# Edits to a nanobody against a ClpX-type ZB domain-containing protein

The target was a ClpX-type ZB domain-containing protein from Pseudomonadota, and the sequence used may represent only one domain of it.

Target sequence: MSDEMKYVECCSHGKQQATFVCQHIIQTLRDGQPRGFWSAEPEPGDTRPDSWCSECEDKVTSTGGEWNDESEAFAGVTLLCGACYDRAKEINGLT

The site was built mostly from loops, with contributions from helices and strands. It combined acidic side chains with aromatic and aliphatic ones. The binder was a nanobody (VHH) of 123 residues, whose three binding loops are called CDR1, CDR2 and CDR3.

Starting nanobody: QVQLVETGGGLVQPGGSLRLSCTASGFTSRPYYDNWVRQAPGKGLEWLSRINTNGKGIKYADSVKGRFTISRDNAKNTLYLQMNSLQPDDTAVYFCARERRSFRGYDGEYSSWGQGTQVTVSS

Co-folded model of the target and the binder:
């Protein structure tokens, strides 16, 4: 299989790396409330691995310690541009 | 940078038992699963078992169910594999391997490997 860098067009930031995050991390960009920032071990060359908030980590842990249908539905995994990802990481990492 | 070191391999007679240990050193804040994997002479890698960091989510390959038991001791940062009823075809190099945990679609990528410990089952 081939991997290629995925990009999205962000209204505020233009062409950016596509990232995958839980839906809750994005709310921090609007309300400023830190929700924690958990990230997968990055692959070589990947500066923005999949990431999720502390509530999502708790959901994973309470439902068996691995992602499943329930925890992924709770996370509502969505795309976020790289610039927004960096901003969300900064704010959410304050906890 | 996590380093993994296996111990406990050796020579055992058929029907015997061994307990392997895998001690992790170094630090990561990243979530992971711990795994045991083996490679018999002249064969590819065979996944054996996985455990998550809270001791739950335990899974086994069919070839070892009922004979092997994975466990961990978080205070000692050590992973174990209790192997009972060993047979000659369990002869292999046994590795512990740390698997990154991400959203489904990225599972199965090992970020760290031990150097392996030899288990030989022979009369």
């Amino acid at each position: 299989m081939s991997d290629e860098m995925k990009y999205v067009e962000c209204c505020s930031h233009g062409k950016q790396q596509a990232t995958f995050v839980c839906q809750h991390i994005i709310q921090t960009l609007r309300d400023g409330q830190p929700r924690g920032f958990w990230s997968a071990e990055p692959e070589p060359g990947d500066t923005r691995p999949d990431s999720w908030c502390s509530e999502c980590e708790d959901k994973v842990t309470s439902t068996g310690g691995e992602w499943n249908d329930e925890s992924e539905a709770f996370a509502g995994v969505t795309l976020l541009c790289g610039a927004c990802y960096d901003r969300a990481k900064e704010i959410n990492g304050l906890t | 940078q996590v380093q993994l070191v296996e111990t406990g391999g050796g020579l055992v007679q058929p029907g015997g038992s061994l307990r392997l240990s895998c001690t992790a050193s170094g630090f990561t804040s990243r979530p992971y699963y711990d795994n045991w994997v083996r490679q018999a002479p002249g064969k590819g890698l065979e996944w054996l078992s996985r455990i998550n960091t809270n001791g739950k989510g335990i899974k086994y390959a069919d070839s070892v169910k009922g004979r092997f038991t994975i466990s961990r001791d978080n205070a000692k940062n050590t992973l174990y594999l209790q192997m009972n009823s060993l047979q000659p075809d369990d002869t292999a190099v046994y590795f512990c391997a740390r698997e990154r945990r991400s959203f489904r679609g990225y599972d199965g990528e090992y970020s760290s490997w031990g150097q392996g410990t030899q288990v030989t089952v022979s009369s």

All structures and binding effects described here were computed, and none was measured. Numbering runs sequentially along each chain rather than following an antibody scheme. Each step made one edit to the template, meaning the best design up to that point.

## Step 1: Arg104→His

Judged against the template, Arg104→His in CDR3 diminished predicted binding. The arginine had rested against target Trp67, Asn68 and Glu72, forming salt bridges with Asp69 and Glu72 and a hydrogen bond from its backbone to Glu72. The variant could not be placed reliably on the target, so its contacts were unknown. Histidine's shorter, stiffer side chain may have covered this patch less well. The template kept Arg104.

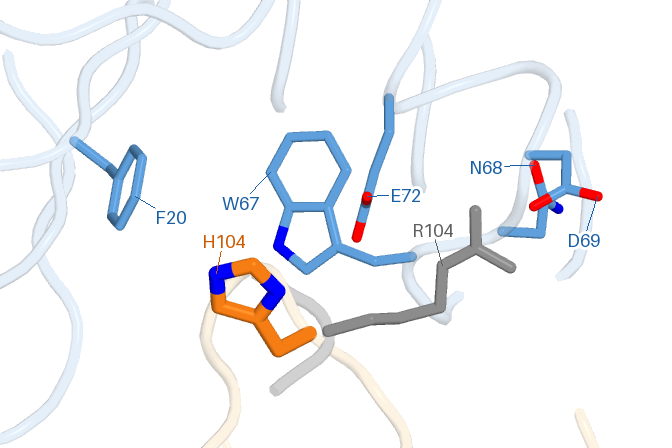
Arg104→His near target Trp67, Asn68, Asp69 and Glu72, with the old side chain in gray, the new one in orange and target residues in blue. Only one of the repeated predictions is pictured each time, with dashes for its possible hydrogen bonds; a bond that most other predictions lack is treated as absent in the text.

## Step 2: Arg100→Pro

For Arg100→Pro in CDR3, the computed verdict was an impaired binder. Arg100 had made a hydrogen bond to the backbone of target Glu41 and a salt bridge with Glu43. No dependable model of the new complex emerged, but proline lacks both the reach and the charge for those contacts, and it could also have distorted the loop. The edit was dropped.

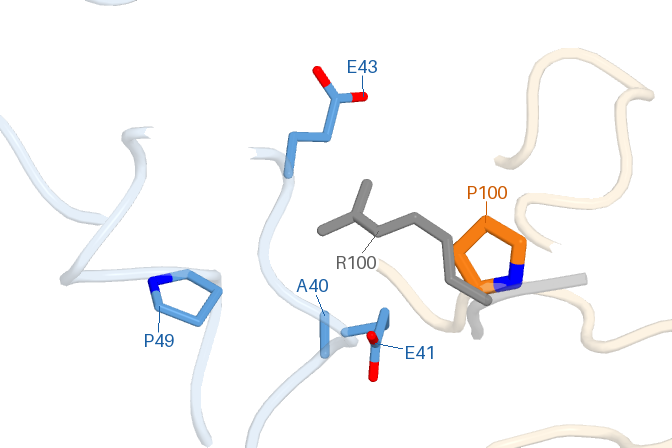
Arg100→Pro beside target Ala40, Glu41, Glu43 and Pro49.

## Step 3: Tyr106→His

The Tyr106→His variant was predicted to be a much stronger binder than the template. At this CDR3 position, tyrosine had simply leaned on target Asp50. Histidine kept that contact, added a hydrogen bond to Asp50 and also met target Phe20. Elsewhere, binder Pro31 gained contact with target Trp38. The smaller ring probably fitted better, presenting a nitrogen to the aspartate while lying against the aromatic neighbor. This variant became the template.

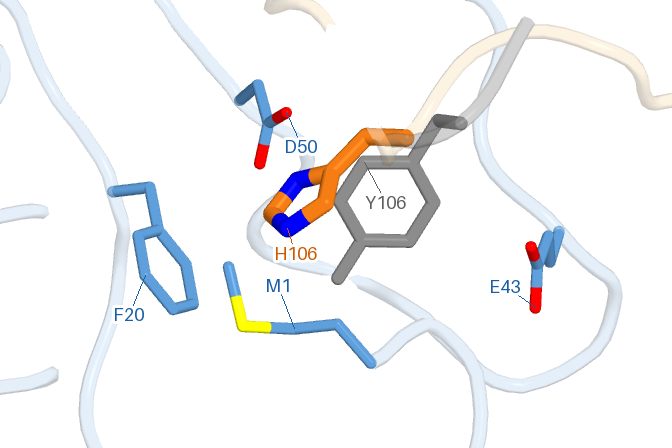
Tyr106→His with target Phe20, Glu43 and Asp50.

## Step 4: Arg50→Ala

Relative to the new template, Arg50→Ala in CDR2 greatly reduced modelled binding. The arginine had formed a salt bridge with target Glu66, which a methyl side chain cannot do. The variant's position on the target was uncertain, so the cost of losing that bridge could not be separated from any role arginine had in supporting the nanobody's own loops. Arg50 stayed.

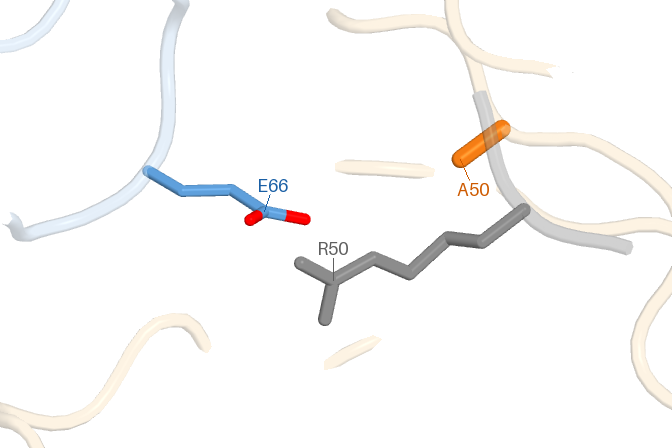
Arg50→Ala and target Glu66.

## Step 5: Arg100→Lys

The prediction for Arg100→Lys was a roughly equivalent binder. Lysine preserved the salt bridge with target Glu43 and the packing against Glu41, though it gave up arginine's hydrogen bond to the Glu41 backbone. Binder Glu109 also came into contact with target Glu43. A long, positively charged side chain therefore seemed to matter more than that particular hydrogen bond. With nothing gained overall, the template retained arginine.

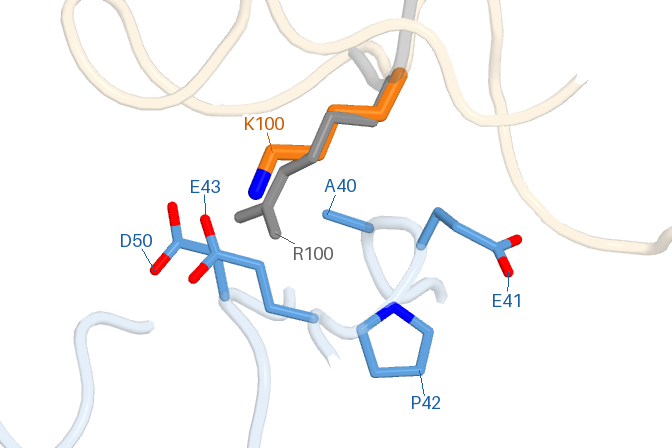
Arg100→Lys among target Glu41, Pro42 and Glu43.

## Step 6: Arg104→His

Made this time with His106 present, the Arg104→His variant was computed to bind more weakly than the template. His104 made a hydrogen bond through its backbone to target Glu72, but reproduced neither arginine's packing against Trp67, Asn68 and Glu72 nor its salt bridges with Asp69 and Glu72. Binder Pro31 also lost contact with target Trp38. Since packing and salt bridges disappeared together, this step could not show which mattered more. The edit was not kept.

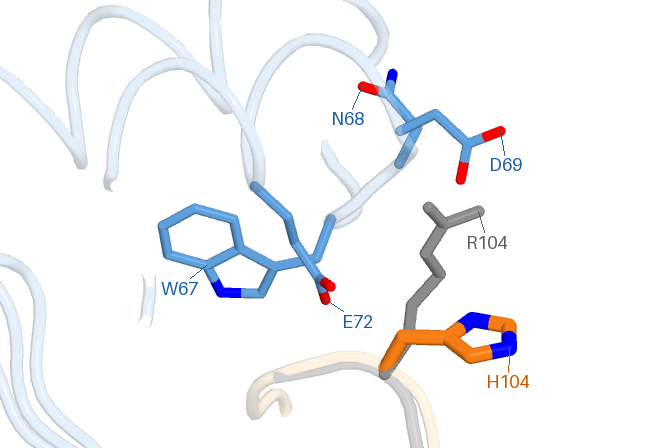
Arg104→His alongside target Trp67, Asn68, Asp69 and Glu72.

## Step 7: Arg101→Leu

Compared with the template, Arg101→Leu in CDR3 sharply lowered predicted binding. Arg101 had formed a salt bridge with Glu57, on a helix of the target. The variant gave no trustworthy bound structure, although a neutral, shorter leucine would presumably have left that glutamate without its partner. The template was unchanged.

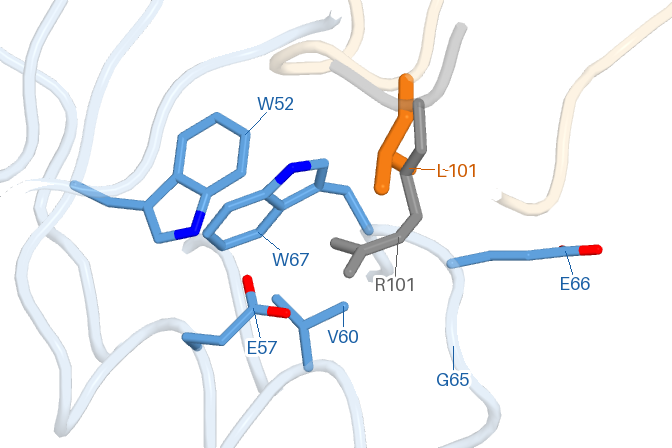
Arg101→Leu near target Trp52, Glu57, Val60 and Trp67.

## Step 8: Arg101→Lys

For Arg101→Lys, the modelled verdict was a severely impaired binder. Lysine retained the positive charge that had paired with target Glu57, yet its contacts could not be established. Charge alone was apparently insufficient here, and the position may have required arginine's extra reach or its flat guanidinium group, which donates hydrogen bonds in several directions. The swap tolerated at binder position 100 thus proved costly just one residue away, and Arg101 remained.

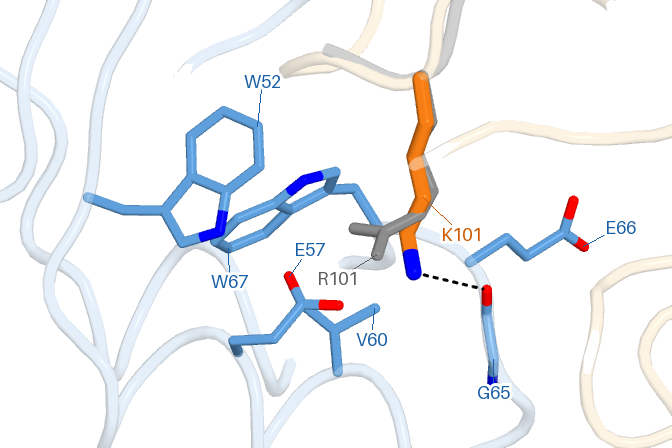
Arg101→Lys near target Trp52, Glu57, Val60 and Trp67.

## Step 9: Arg100→Asn

The Arg100→Asn variant was predicted to be a far weaker binder than the template. Arginine had lain along target Glu41 and Glu43, bonding to the backbone of the former and pairing with the charge of the latter. The new complex was too uncertain to interpret. Still, asparagine, like proline, is short and neutral, whereas the tolerated lysine is long and positive, which suggested a need for reach and charge. The edit was discarded.

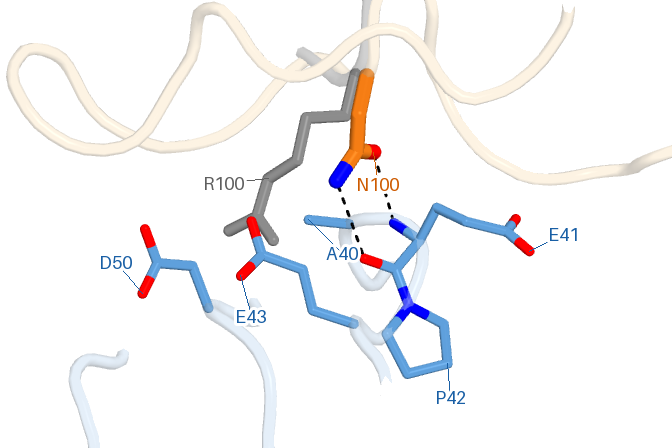
Arg100→Asn with target Glu41, Pro42 and Glu43.

## Step 10: Ser111→Lys

Set against the template, Ser111→Lys in CDR3 diminished computed binding. Serine had touched target Glu41, and lysine exchanged that contact for a salt bridge with Glu43. Because this glutamate already had binder Arg100 as a partner, another positive charge nearby may have brought repulsion as well as attraction. A new salt bridge is no guarantee of a gain, even on an acidic surface. Ser111 was retained.

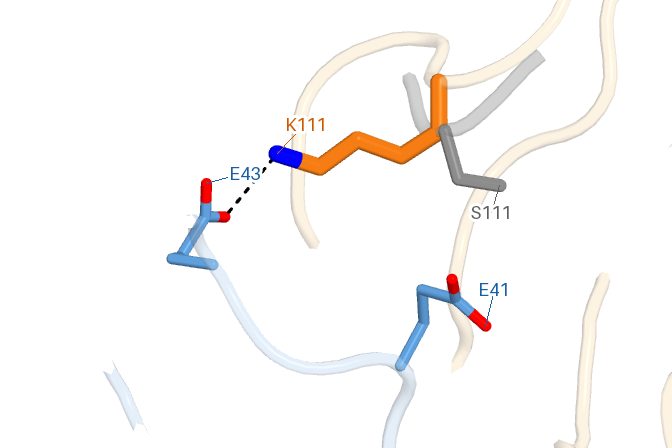
Ser111→Lys beside target Glu41 and Glu43.

## Step 11: Asn54→Leu

The prediction for Asn54→Leu in CDR2 was an improved binder. Asparagine had only grazed target Thr61, Gly64 and Gly65, whereas leucine settled against them. Glycines leave the backbone exposed, and a nonpolar side chain could plausibly cover it and the nearby threonine without the cost of stripping water from an amide. The gain came despite the loss of a salt bridge between binder Lys59 and target Glu66. Leu54 joined His106 in the template.

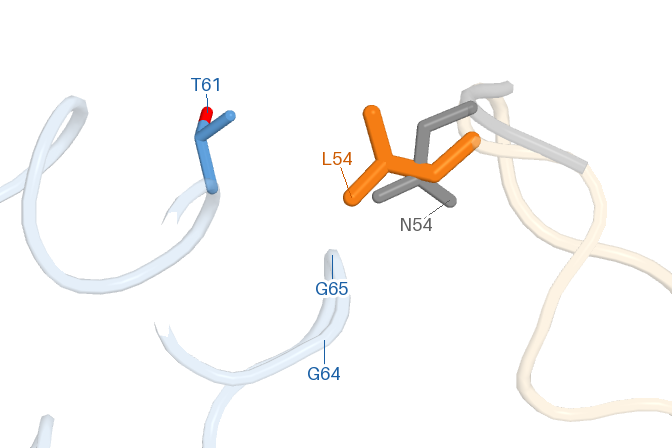
Asn54→Leu with target Thr61, Gly64 and Gly65.

## Step 12: Ser102→Thr

The Ser102→Thr variant, altered in CDR3, was modelled as a stronger binder than the template. Serine had contacted target Asp50 and made a hydrogen bond through its backbone to Trp67, while threonine merely brushed Ala40, Asp50 and Trp67. These local contacts did not explain the gain.

Nearby, however, binder Arg100 gained packing against target Pro42 and a hydrogen bond to its backbone, and binder Arg104 gained a hydrogen bond to the backbone of target Asn68. Threonine's branched side chain may have nudged CDR3 into a better shape, offsetting the loss of the salt bridge between binder Arg50 and target Glu66. Thr102 was carried forward.

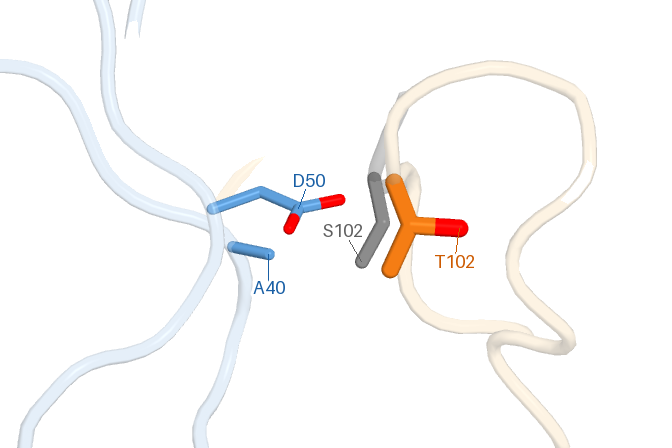
Ser102→Thr near target Ala40 and Asp50.

## Step 13: Pro31→Ile

Judged against that template, Pro31→Ile in CDR1 greatly weakened predicted binding. Proline had rested on target Trp52. Isoleucine reached both Trp52 and Trp38, and binder Arg50 regained its bridge to target Glu66. However, neighboring binder Arg30 lost its hydrogen bond to the backbone of target Ala40 and its contact with Glu41. Proline's rigid ring probably held CDR1 in a shape that was worth more than the added hydrophobic contact. Pro31 stayed.

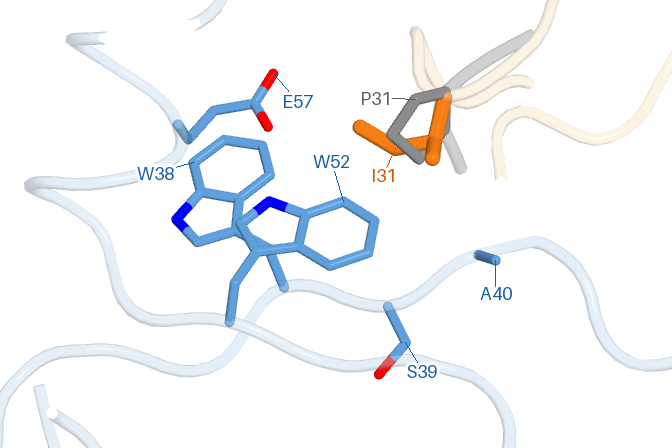
Pro31→Ile among target Trp38, Ser39, Ala40 and Trp52.

## Step 14: Gly57→Ser

For Gly57→Ser in CDR2, the computed verdict was an impaired binder. Glycine had scarcely reached target Glu66, while serine lay against it and formed a hydrogen bond. Binder Thr28, Arg30 and Arg50 also gained interactions with target Glu41, Ala40 and Glu66, respectively, although binder Asn52 lost its packing against target Gly65. These changes, mostly gains, did not account for the outcome. Glycine may have allowed a backbone conformation that serine strained. The edit was set aside.

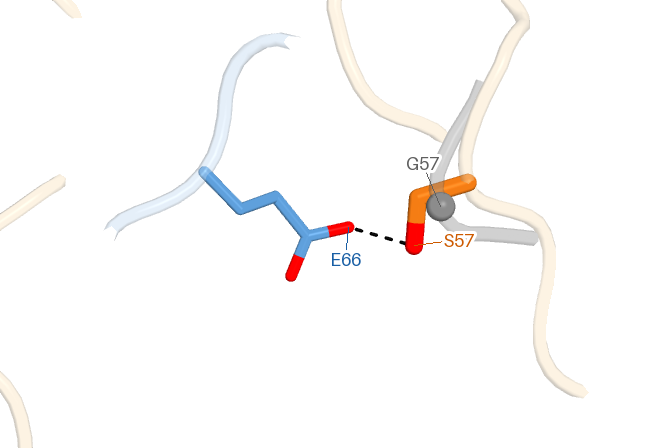
Gly57→Ser and target Glu66.

## Step 15: Arg104→Leu

The Arg104→Leu variant was predicted to bind about as well as the template. Leucine lost the salt bridges with target Asp69 and Glu72 and the hydrogen bond to the Asn68 backbone. It preserved the packing against Trp67, Asn68 and Glu72 and the bond from its own backbone to Glu72, while binder Phe103 gained contact with that same glutamate. Since histidine had lost this packing and fared worse, covering the patch appeared more important than carrying a charge. The template kept arginine.

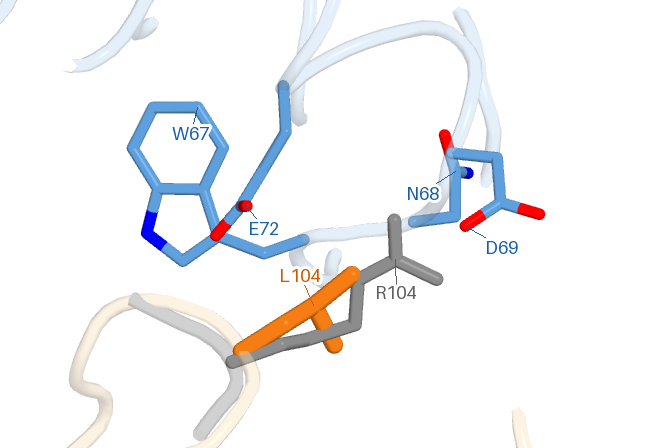
Arg104→Leu alongside target Trp67, Asn68, Asp69 and Glu72.

## Step 16: Tyr33→Asn

Relative to the template, Tyr33→Asn in CDR1 caused a large drop in modelled binding. Tyrosine had pressed against target Glu66, which the smaller asparagine hardly reached. The broad aromatic ring probably supplied a snug fit there, since even a charged residue such as glutamate offers carbon atoms for packing. Tyr33 was retained.

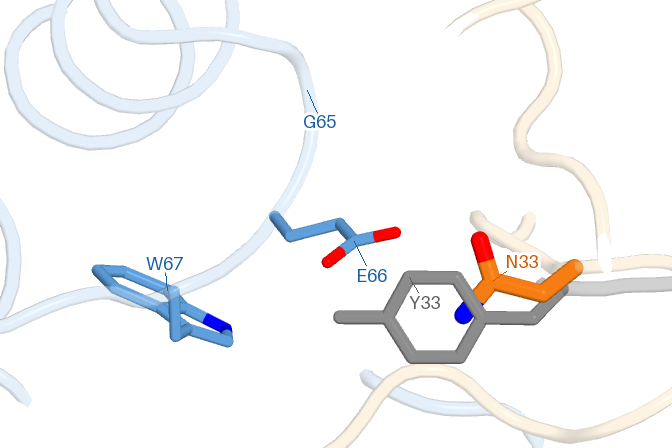
Tyr33→Asn near target Gly65, Glu66 and Trp67.

## Step 17: Arg101→Leu

For Arg101→Leu, now made with Leu54 and Thr102 present, the prediction was a severely impaired binder. In this template, Arg101 both paired with target Glu57 and lay against Trp67. As before, the variant could not be positioned with confidence. The gains elsewhere seemed not to have relieved the need for arginine, and the edit was dropped.

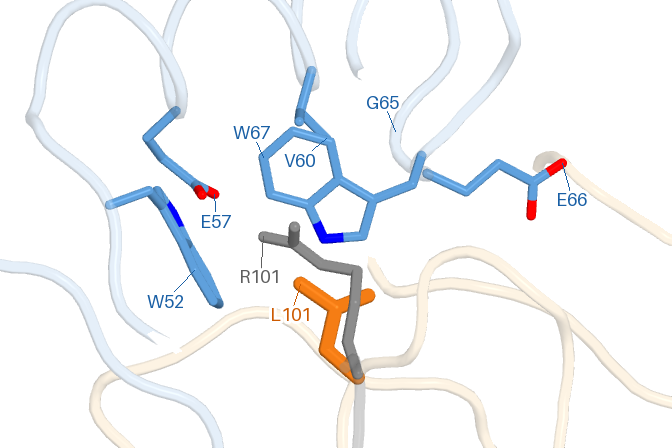
Arg101→Leu, laid onto the earlier design's pose, with target Trp52, Glu57, Val60 and Trp67.

## The best design: Asn54→Leu/Ser102→Thr/Tyr106→His

The best design overall was the template established in step 12, carrying Asn54→Leu/Ser102→Thr/Tyr106→His. It was predicted to bind far better than the starting nanobody, and its interface was modelled with confidence.

Final nanobody: QVQLVETGGGLVQPGGSLRLSCTASGFTSRPYYDNWVRQAPGKGLEWLSRINTLGKGIKYADSVKGRFTISRDNAKNTLYLQMNSLQPDDTAVYFCARERRTFRGHDGEYSSWGQGTQVTVSS

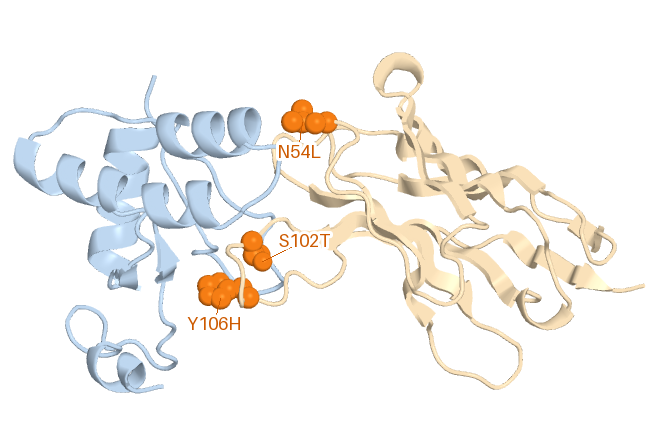
The whole final complex, with the target in pale blue, the binder in pale orange and the side chains that differ from the start as orange spheres.

## What this target wants from a binder

The predictions favored an interface centered on CDR3. Binder Phe103, never edited, sat against target Phe20, Val21, Asp50, Trp52, Trp67 and Val77. Around it, the preferred binder residues were histidine at 106, for packing and hydrogen bonding at target Asp50, and arginine specifically at 101, facing target Glu57. Binder position 100 suited a long positive side chain, and 102 did better with threonine than with serine. Position 104 accepted arginine or leucine, either of which covered target Trp67, Asn68 and Glu72.

In the nanobody's other loops, the predictions favored rigid proline at 31, bulky tyrosine at 33, glycine at 57 and nonpolar leucine at 54, against target Thr61, Gly64 and Gly65. Binder Arg50 was strongly preferred to alanine, although its salt bridge was absent from the final model.

The changes to avoid, according to these predictions, were short neutral residues at binder position 100, lysine or leucine at 101, histidine at 104 and asparagine at 33. New contacts also failed to pay off for isoleucine at 31, serine at 57 and lysine at 111. Acidic as the site was, the predictions favored positive charge only at particular positions, together with close packing and residues likely to preserve the shape of the binding loops.